Redesigning a three-letter patch: how a 73-residue minibinder meets glutaredoxin

The target is a eukaryotic glutaredoxin, a small enzyme that uses cysteine chemistry to reduce disulfides; the chain used here may be one domain of a larger protein. Every structure and every outcome below comes from computed models of the target and binder together, not from an experiment, so whether any of these designs really binds is unknown.

Target sequence: MALAKAKEIVASNPIVVFNKSYCPYCVAVKELLRKLGATYKVIELNTESDGSEIQASLKEWTGQHIVPNVFIGGKHIGGCDDN

Starting binder sequence: NRLSRAEALALIERLRNFMILMRRIGRAVVERFRRQTGDKAAVERLRRLAEKVVGEINGRMERRIEDVKRRMN

The two are predicted to dock like this:
């Protein structure tokens, strides 16, 4: 269910950031998007009840455990967390 | 404030990968906007803004990389 949920979120929104609220890299990504006037959806994995399941599904889907994990126009742009 | 060499090199690599990600995000936002509009001047204004903002953020990351190098054993 978590993979299908992640795919629907990505398909339904122009820009999606899968995030953890205390990550300084995630803060910088949000700063960039805000300053460019972009509309984006943030999923805070550390506060979602199914956040760890969603993150595991993203790793299976994208090949890496990544936070922040950014999708633009449904395309995986990437992330920078290698844990 | 000393870091082992291995810890310092790993942090530098993460910071460099983040800087690459920021450039990719900026370009992707601009490209999406370009596909949605015929206003080439507006696209170029957004491209310049994206380059400026990415440069500012990545400039902070470059300073962090240099600080990590100074603290490496």

The site on the target has two parts. One is a helical face running from Tyr25 through Ala28, Val29 and Leu32 to Leu36, with the charged Glu31 and Lys35 beside it. The other is made of strand residues Val70 and Ile72 and the loop at Ile77, Gly78 and Gly79. The binder covers both with two helices. In its first helix, Phe18 meets target Tyr25, Ala28 and Cys80, Leu21 meets the glycine loop, and Met22 and Ile25 sit against the hydrophobic helical face. In its second, Leu46, Leu49 and Ala50 rest on target Leu36, Val53, Val54 and Ile57 cover Leu32, and Arg60 forms a salt bridge with Glu31. This design is the first baseline.

We begin with p.Leu21His, in the binder's first helix. The mutation is favored by the calculation, and this variant becomes the baseline. Leu21 lies against target Ile77, Gly78 and Gly79. His21 keeps the glycine contacts and adds a side-chain hydrogen bond to the backbone of Ile77. A likely reason for the gain is that a polar ring can use the exposed backbone of this loop, which leucine cannot.

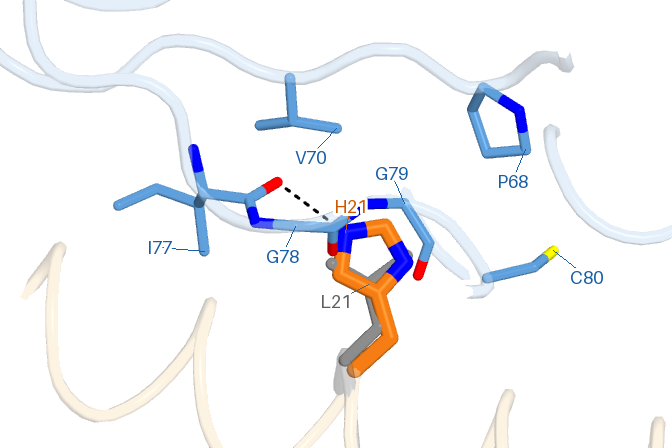
Close-up of p.Leu21His with target Pro68, Val70, Ile77, Gly78, Gly79 and Cys80 (old side chain gray, new one orange, target residues blue). Each close-up shows one of several predicted models, with close polar atoms joined by dashes; the text follows the consensus of the predictions, so the two can differ.

Next is p.Arg60Ser, in the second helix. It is predicted to be neutral, so the baseline stays. Arg60 pairs with target Glu31 in a salt bridge; Ser60 is too short and uncharged to replace it and has no steady contact, while binder Ile57 also loses Glu31. Since little changes in the prediction, the salt bridge probably contributes only modestly here.

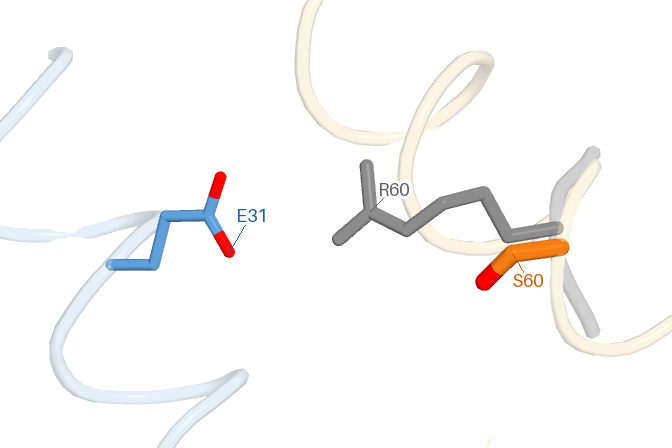
Close-up of p.Arg60Ser with target Glu31.

The p.His21Thr variant returns to the glycine loop. The calculation disfavors it, and His21 is retained. Threonine still makes a side-chain hydrogen bond, now to the backbone of target Gly79, but it no longer touches Gly78 or bonds to Ile77. Binder Phe18 picks up Val29. One hydrogen bond is evidently not enough; the smaller side chain probably covers too little of the loop.

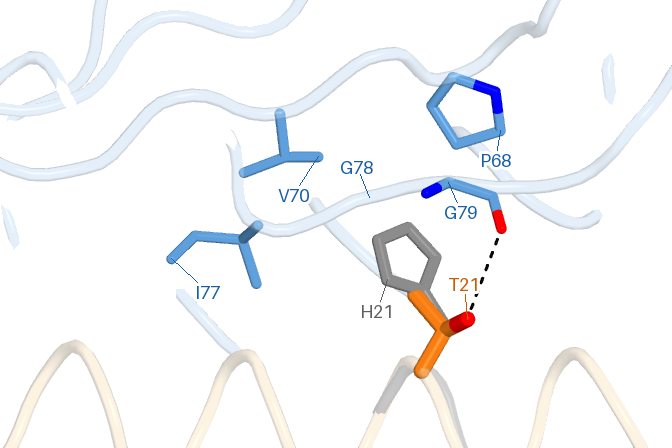
Close-up of p.His21Thr with target Pro68, Val70, Ile77, Gly78 and Gly79.

In p.Arg24Val, a charged residue one turn further along the first helix becomes hydrophobic. This is predicted to be deleterious and is not carried forward. Arg24 only grazes target Ile77 in the baseline, whereas Val24 makes a proper contact with it. Elsewhere, binder Phe18 lets go of Ala28. The extra greasy contact does not pay off, perhaps because this position prefers a polar side chain.

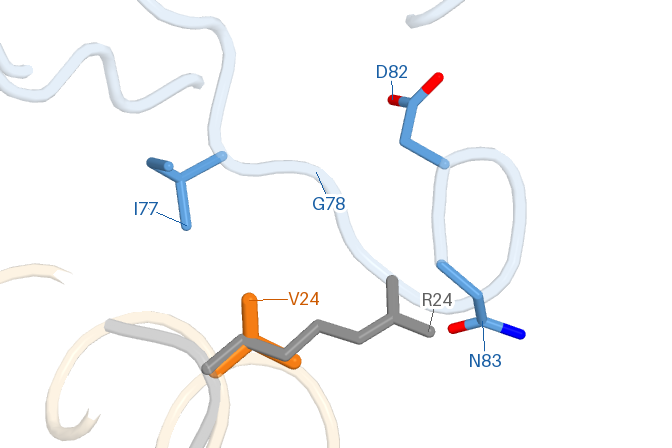
Close-up of p.Arg24Val with target Ile77, Gly78, Asp82 and Asn83.

The same position takes an uncharged polar residue in p.Arg24Asn. The prediction barely moves: the mutation is neutral, and the baseline keeps Arg24. The Asn24 side chain hydrogen-bonds to the backbone of target Gly78 and Gly79. Binder Ile20 gains Gly79 and Met61 gains Tyr25, while Phe18 again loses Ala28. Compared with valine, asparagine suggests that polarity is what the position tolerates, though new hydrogen bonds bring no predicted benefit.

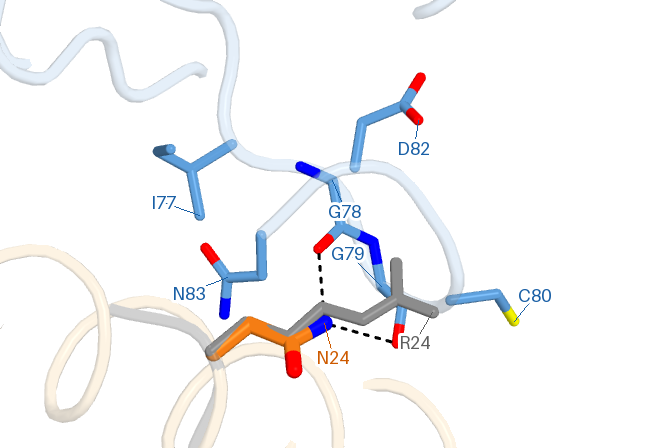
Close-up of p.Arg24Asn with target Ile77, Gly78, Gly79, Cys80, Asp82 and Asn83.

With p.His21Lys, position 21 receives a long, positively charged side chain. The calculation rates it on a par with histidine, so the baseline is unchanged. Lys21 gives up the loop contacts of His21 and hydrogen-bonds instead to the backbone of target Pro68. Around it, binder Arg14 reaches Tyr25, Phe18 reaches Val29 and Ile25 reaches Ile77. A long polar side chain apparently finds another backbone partner, which may offset what is lost.

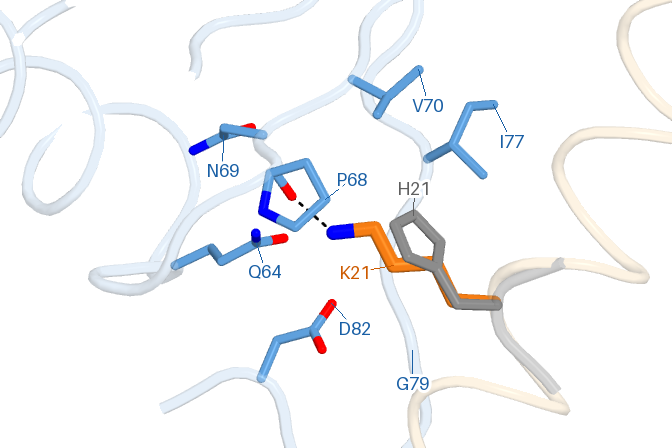
Close-up of p.His21Lys with target Gln64, Pro68, Asn69, Val70, Ile77, Gly79 and Asp82.

Then comes p.His21Ala, which cuts the side chain back to a methyl group. It is disfavored by the calculation and dropped. Ala21 does little more than graze target Gly79, and the hydrogen bond to Ile77 disappears. Binder Arg14 gains Tyr25 and a side-chain hydrogen bond to the backbone of Val67, and Phe18 gains Val29, but Met22 loses Ala28. The likeliest problem is simply that alanine is too small and nonpolar to engage the loop.

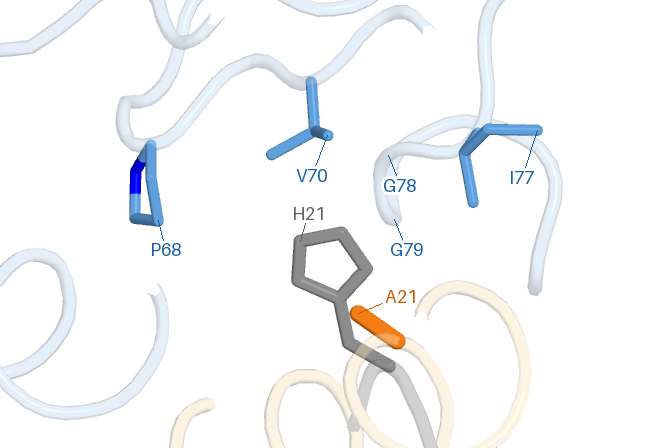
Close-up of p.His21Ala with target Pro68, Val70, Ile77, Gly78 and Gly79.

The p.Phe18Glu variant trades an aromatic ring for a negative charge, in the first helix near target Tyr25. It is predicted to be beneficial and becomes the new baseline, with His21 kept. Phe18 packs against Tyr25 and Ala28; Glu18 keeps Tyr25 and gives up Ala28. The backbone of Glu18, not its acidic group, hydrogen-bonds to Tyr25, as does the backbone of Met22, and His21 now both hydrogen-bonds to and packs against Tyr25. The gain may come from this fuller engagement of Tyr25, but the contacts do not show what the charge itself does.

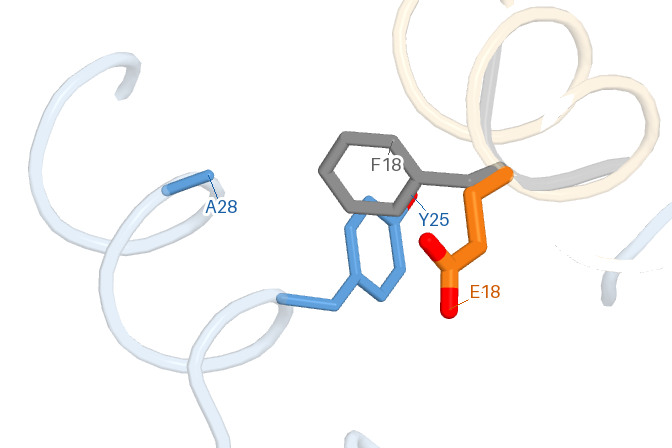
Close-up of p.Phe18Glu with target Tyr25 and Ala28.

At the neighboring contact on the helical face, p.Met22Trp is strongly disfavored by the calculation, and Met22 stays. In the baseline, Met22 packs against target Tyr25, Ala28, Val29 and Leu32, and its backbone hydrogen-bonds to Tyr25. For the tryptophan variant, the model settles on no dependable placement, so there are no new contacts to interpret. The bulk of the double ring is a plausible cause.

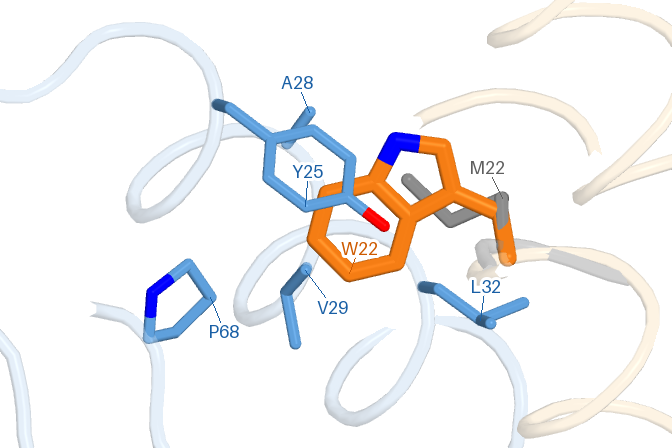
Close-up of p.Met22Trp, laid onto the earlier design's pose, with target Tyr25, Ala28, Val29, Leu32 and Pro68.

The p.Ile25Lys variant puts a charge among hydrophobic neighbors. It is predicted to be highly deleterious, and the baseline is kept. Ile25 nestles against target Val29, Leu32 and Val70. In the variant the binder adopts a different pose, with Lys25 against Lys35 and Leu36. A positive charge is poorly suited to the original greasy pocket, which probably explains the loss.

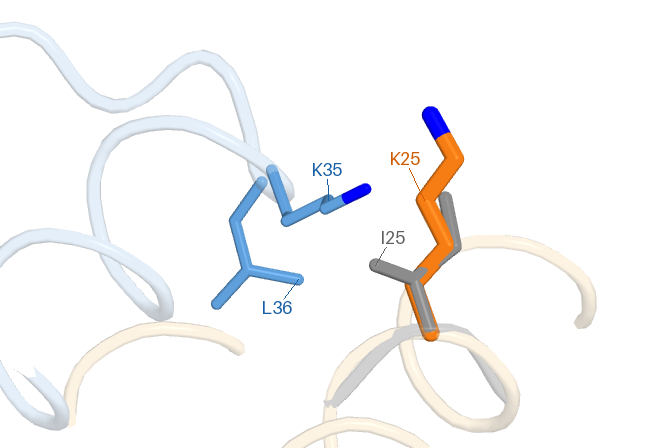
Close-up of p.Ile25Lys, with the old binder laid onto the new pose, and target Lys35 and Leu36.

Beside it in the first helix, p.Gly26Phe replaces the smallest residue with a large aromatic one. The calculation disfavors this heavily, and Gly26 remains. The glycine merely brushes target Leu32, and the phenylalanine variant yields no placement the model can trust. Lack of room for the ring is the natural inference, though without a reliable pose it cannot be checked.

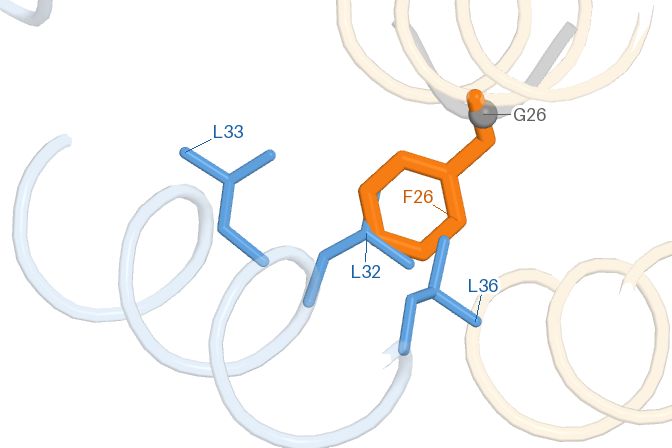
Close-up of p.Gly26Phe, laid onto the earlier design's pose, with target Leu32, Leu33 and Leu36.

Over on the second helix, p.Leu49Ala shortens a hydrophobic side chain. It is predicted to be neutral, and the baseline keeps leucine. Leu49 rests on target Leu36; Ala49 hardly reaches it. Binder Val29, Leu46 and Ala50 also contact Leu36 in the baseline, which may be why trimming one neighbor matters so little.

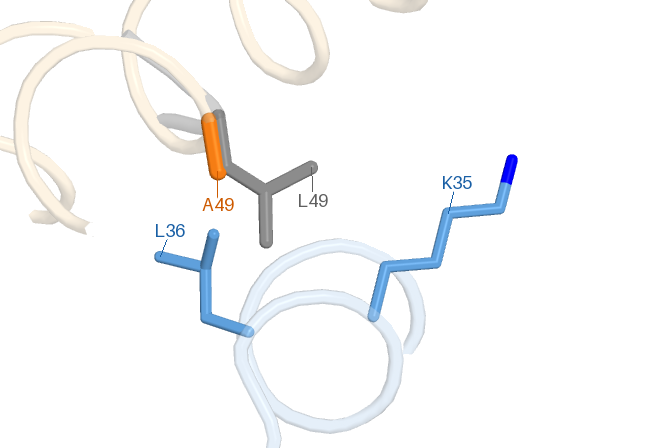
Close-up of p.Leu49Ala with target Lys35 and Leu36.

Position 25 is tested again with p.Ile25Trp, this time staying hydrophobic but growing much larger. The outcome is a steep predicted loss, and Ile25 is retained. The contacts of isoleucine with target Val29, Leu32 and Val70 have no reliable counterpart, because the model finds no convincing pose. Being hydrophobic is therefore not sufficient here; size probably matters too.

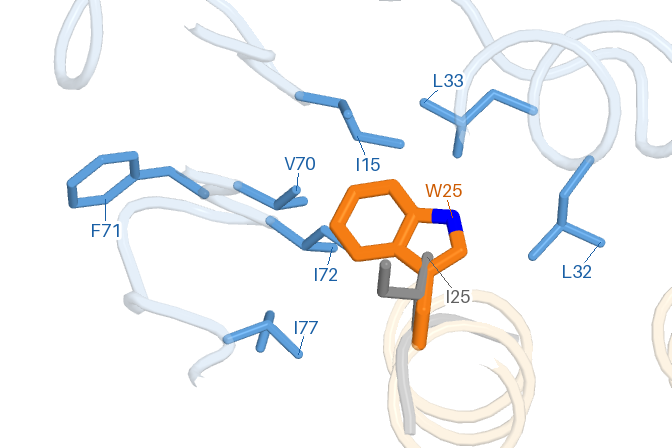
Close-up of p.Ile25Trp, laid onto the earlier design's pose, with target Ile15, Leu32, Leu33, Val70, Phe71, Ile72 and Ile77.

In p.Leu49Tyr, the second-helix leucine becomes a larger aromatic residue with a hydroxyl. This variant is strongly disfavored by the calculation and goes no further. Tyr49 does gain contacts, with a hydrogen bond to target Glu31 and packing on Glu31, Leu32 and Lys35. But the binder shifts: Glu18 and His21 lose their hydrogen bonds to Tyr25, and His21 moves to Ile66, Gln64 and the backbone of Pro68. The added bulk probably costs more at the first helix than it earns locally.

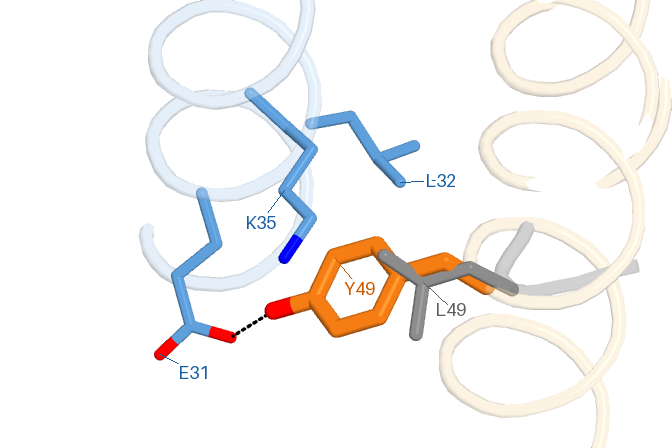
Close-up of p.Leu49Tyr, with the old binder laid onto the new pose, and target Glu31, Leu32 and Lys35.

The p.His21Leu variant restores the original residue at position 21, now alongside Glu18. It is predicted to be deleterious, so histidine stays. Leu21 retains target Ile77 and Gly78 but loses Gly79, Tyr25 and both hydrogen bonds of His21. The backbone hydrogen bonds from Glu18 and Met22 to Tyr25 vanish as well, while binder Arg14 gains Tyr25 and the backbone of Val67. Leucine's lack of polarity is the simplest explanation, and it agrees with the earlier comparison made with Phe18 in place.

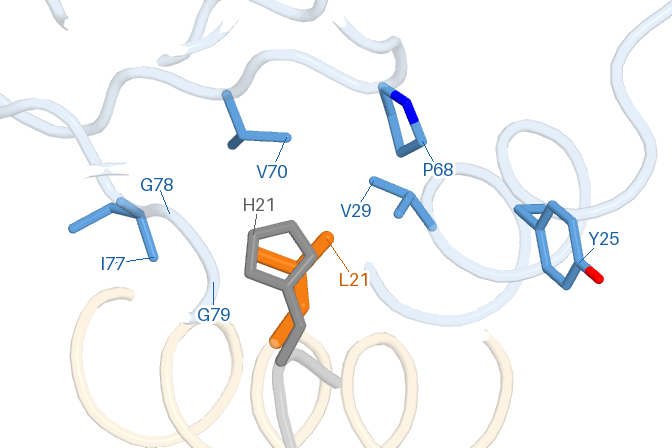
Close-up of p.His21Leu with target Tyr25, Val29, Pro68, Val70, Ile77, Gly78 and Gly79.

For p.Met22Phe, a flexible side chain gives way to a rigid ring smaller than tryptophan's. The calculation again predicts a large loss, and Met22 is kept. The pose shifts, leaving Phe22 against target Leu36 instead of Tyr25, Ala28, Val29 and Leu32, and binder Ile57 loses Leu32. An aromatic ring seems a poor fit where methionine's flexible chain sits.

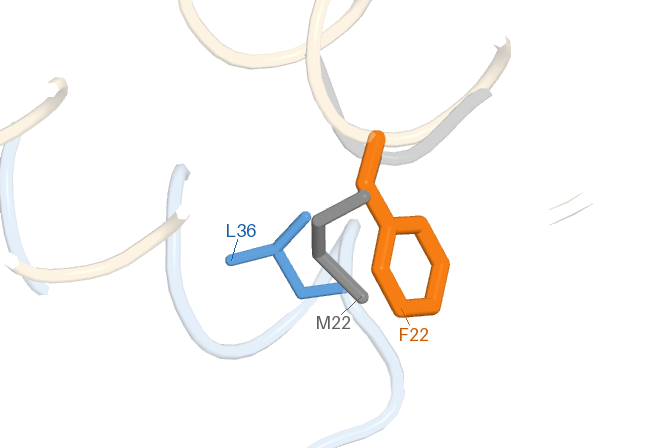
Close-up of p.Met22Phe, with the old binder laid onto the new pose, and target Leu36.

The overall best is therefore the baseline carrying p.Leu21His + p.Phe18Glu, which the calculation strongly favors over the starting design, with a confidently modeled interface.

Final binder sequence: NRLSRAEALALIERLRNEMIHMRRIGRAVVERFRRQTGDKAAVERLRRLAEKVVGEINGRMERRIEDVKRRMN

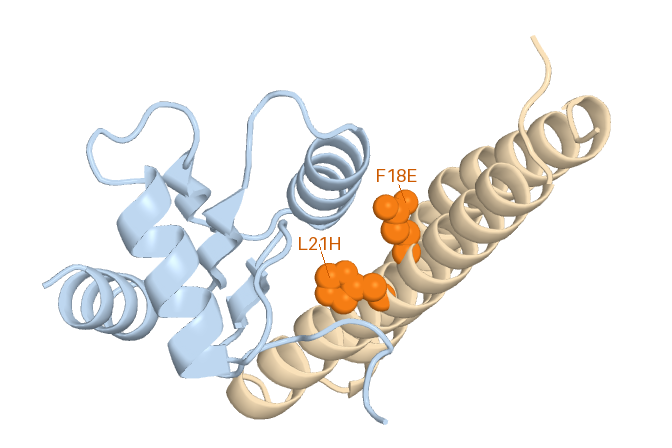
The whole final complex, with target pale blue, binder pale orange, and the side chains that differ from the start as orange spheres.

What does this target want from a binder? The predictions favor a first helix that joins Tyr25 to the glycine loop. Position 21 wants a polar side chain with reach: histidine does best, lysine matches it in the one background where it is tried, and leucine, threonine and alanine fall behind. At position 18, glutamate is preferred to phenylalanine, though no other residue is tested there. Position 24 accepts arginine or asparagine but not valine.

The hydrophobic center is less forgiving. Keep methionine at 22, since both aromatic replacements fail badly in the calculation, and isoleucine at 25, where neither a charge nor a tryptophan is tolerated. Keep glycine at 26, or at least avoid a large ring. On the second helix, the group around Leu36 can spare the leucine at 49 but not accommodate a tyrosine, and the salt bridge from Arg60 to Glu31 looks dispensable. Above all, the predictions warn against adding bulk where the helices already sit close to the target: a new contact is worth little if the rest of the binder has to move to make it.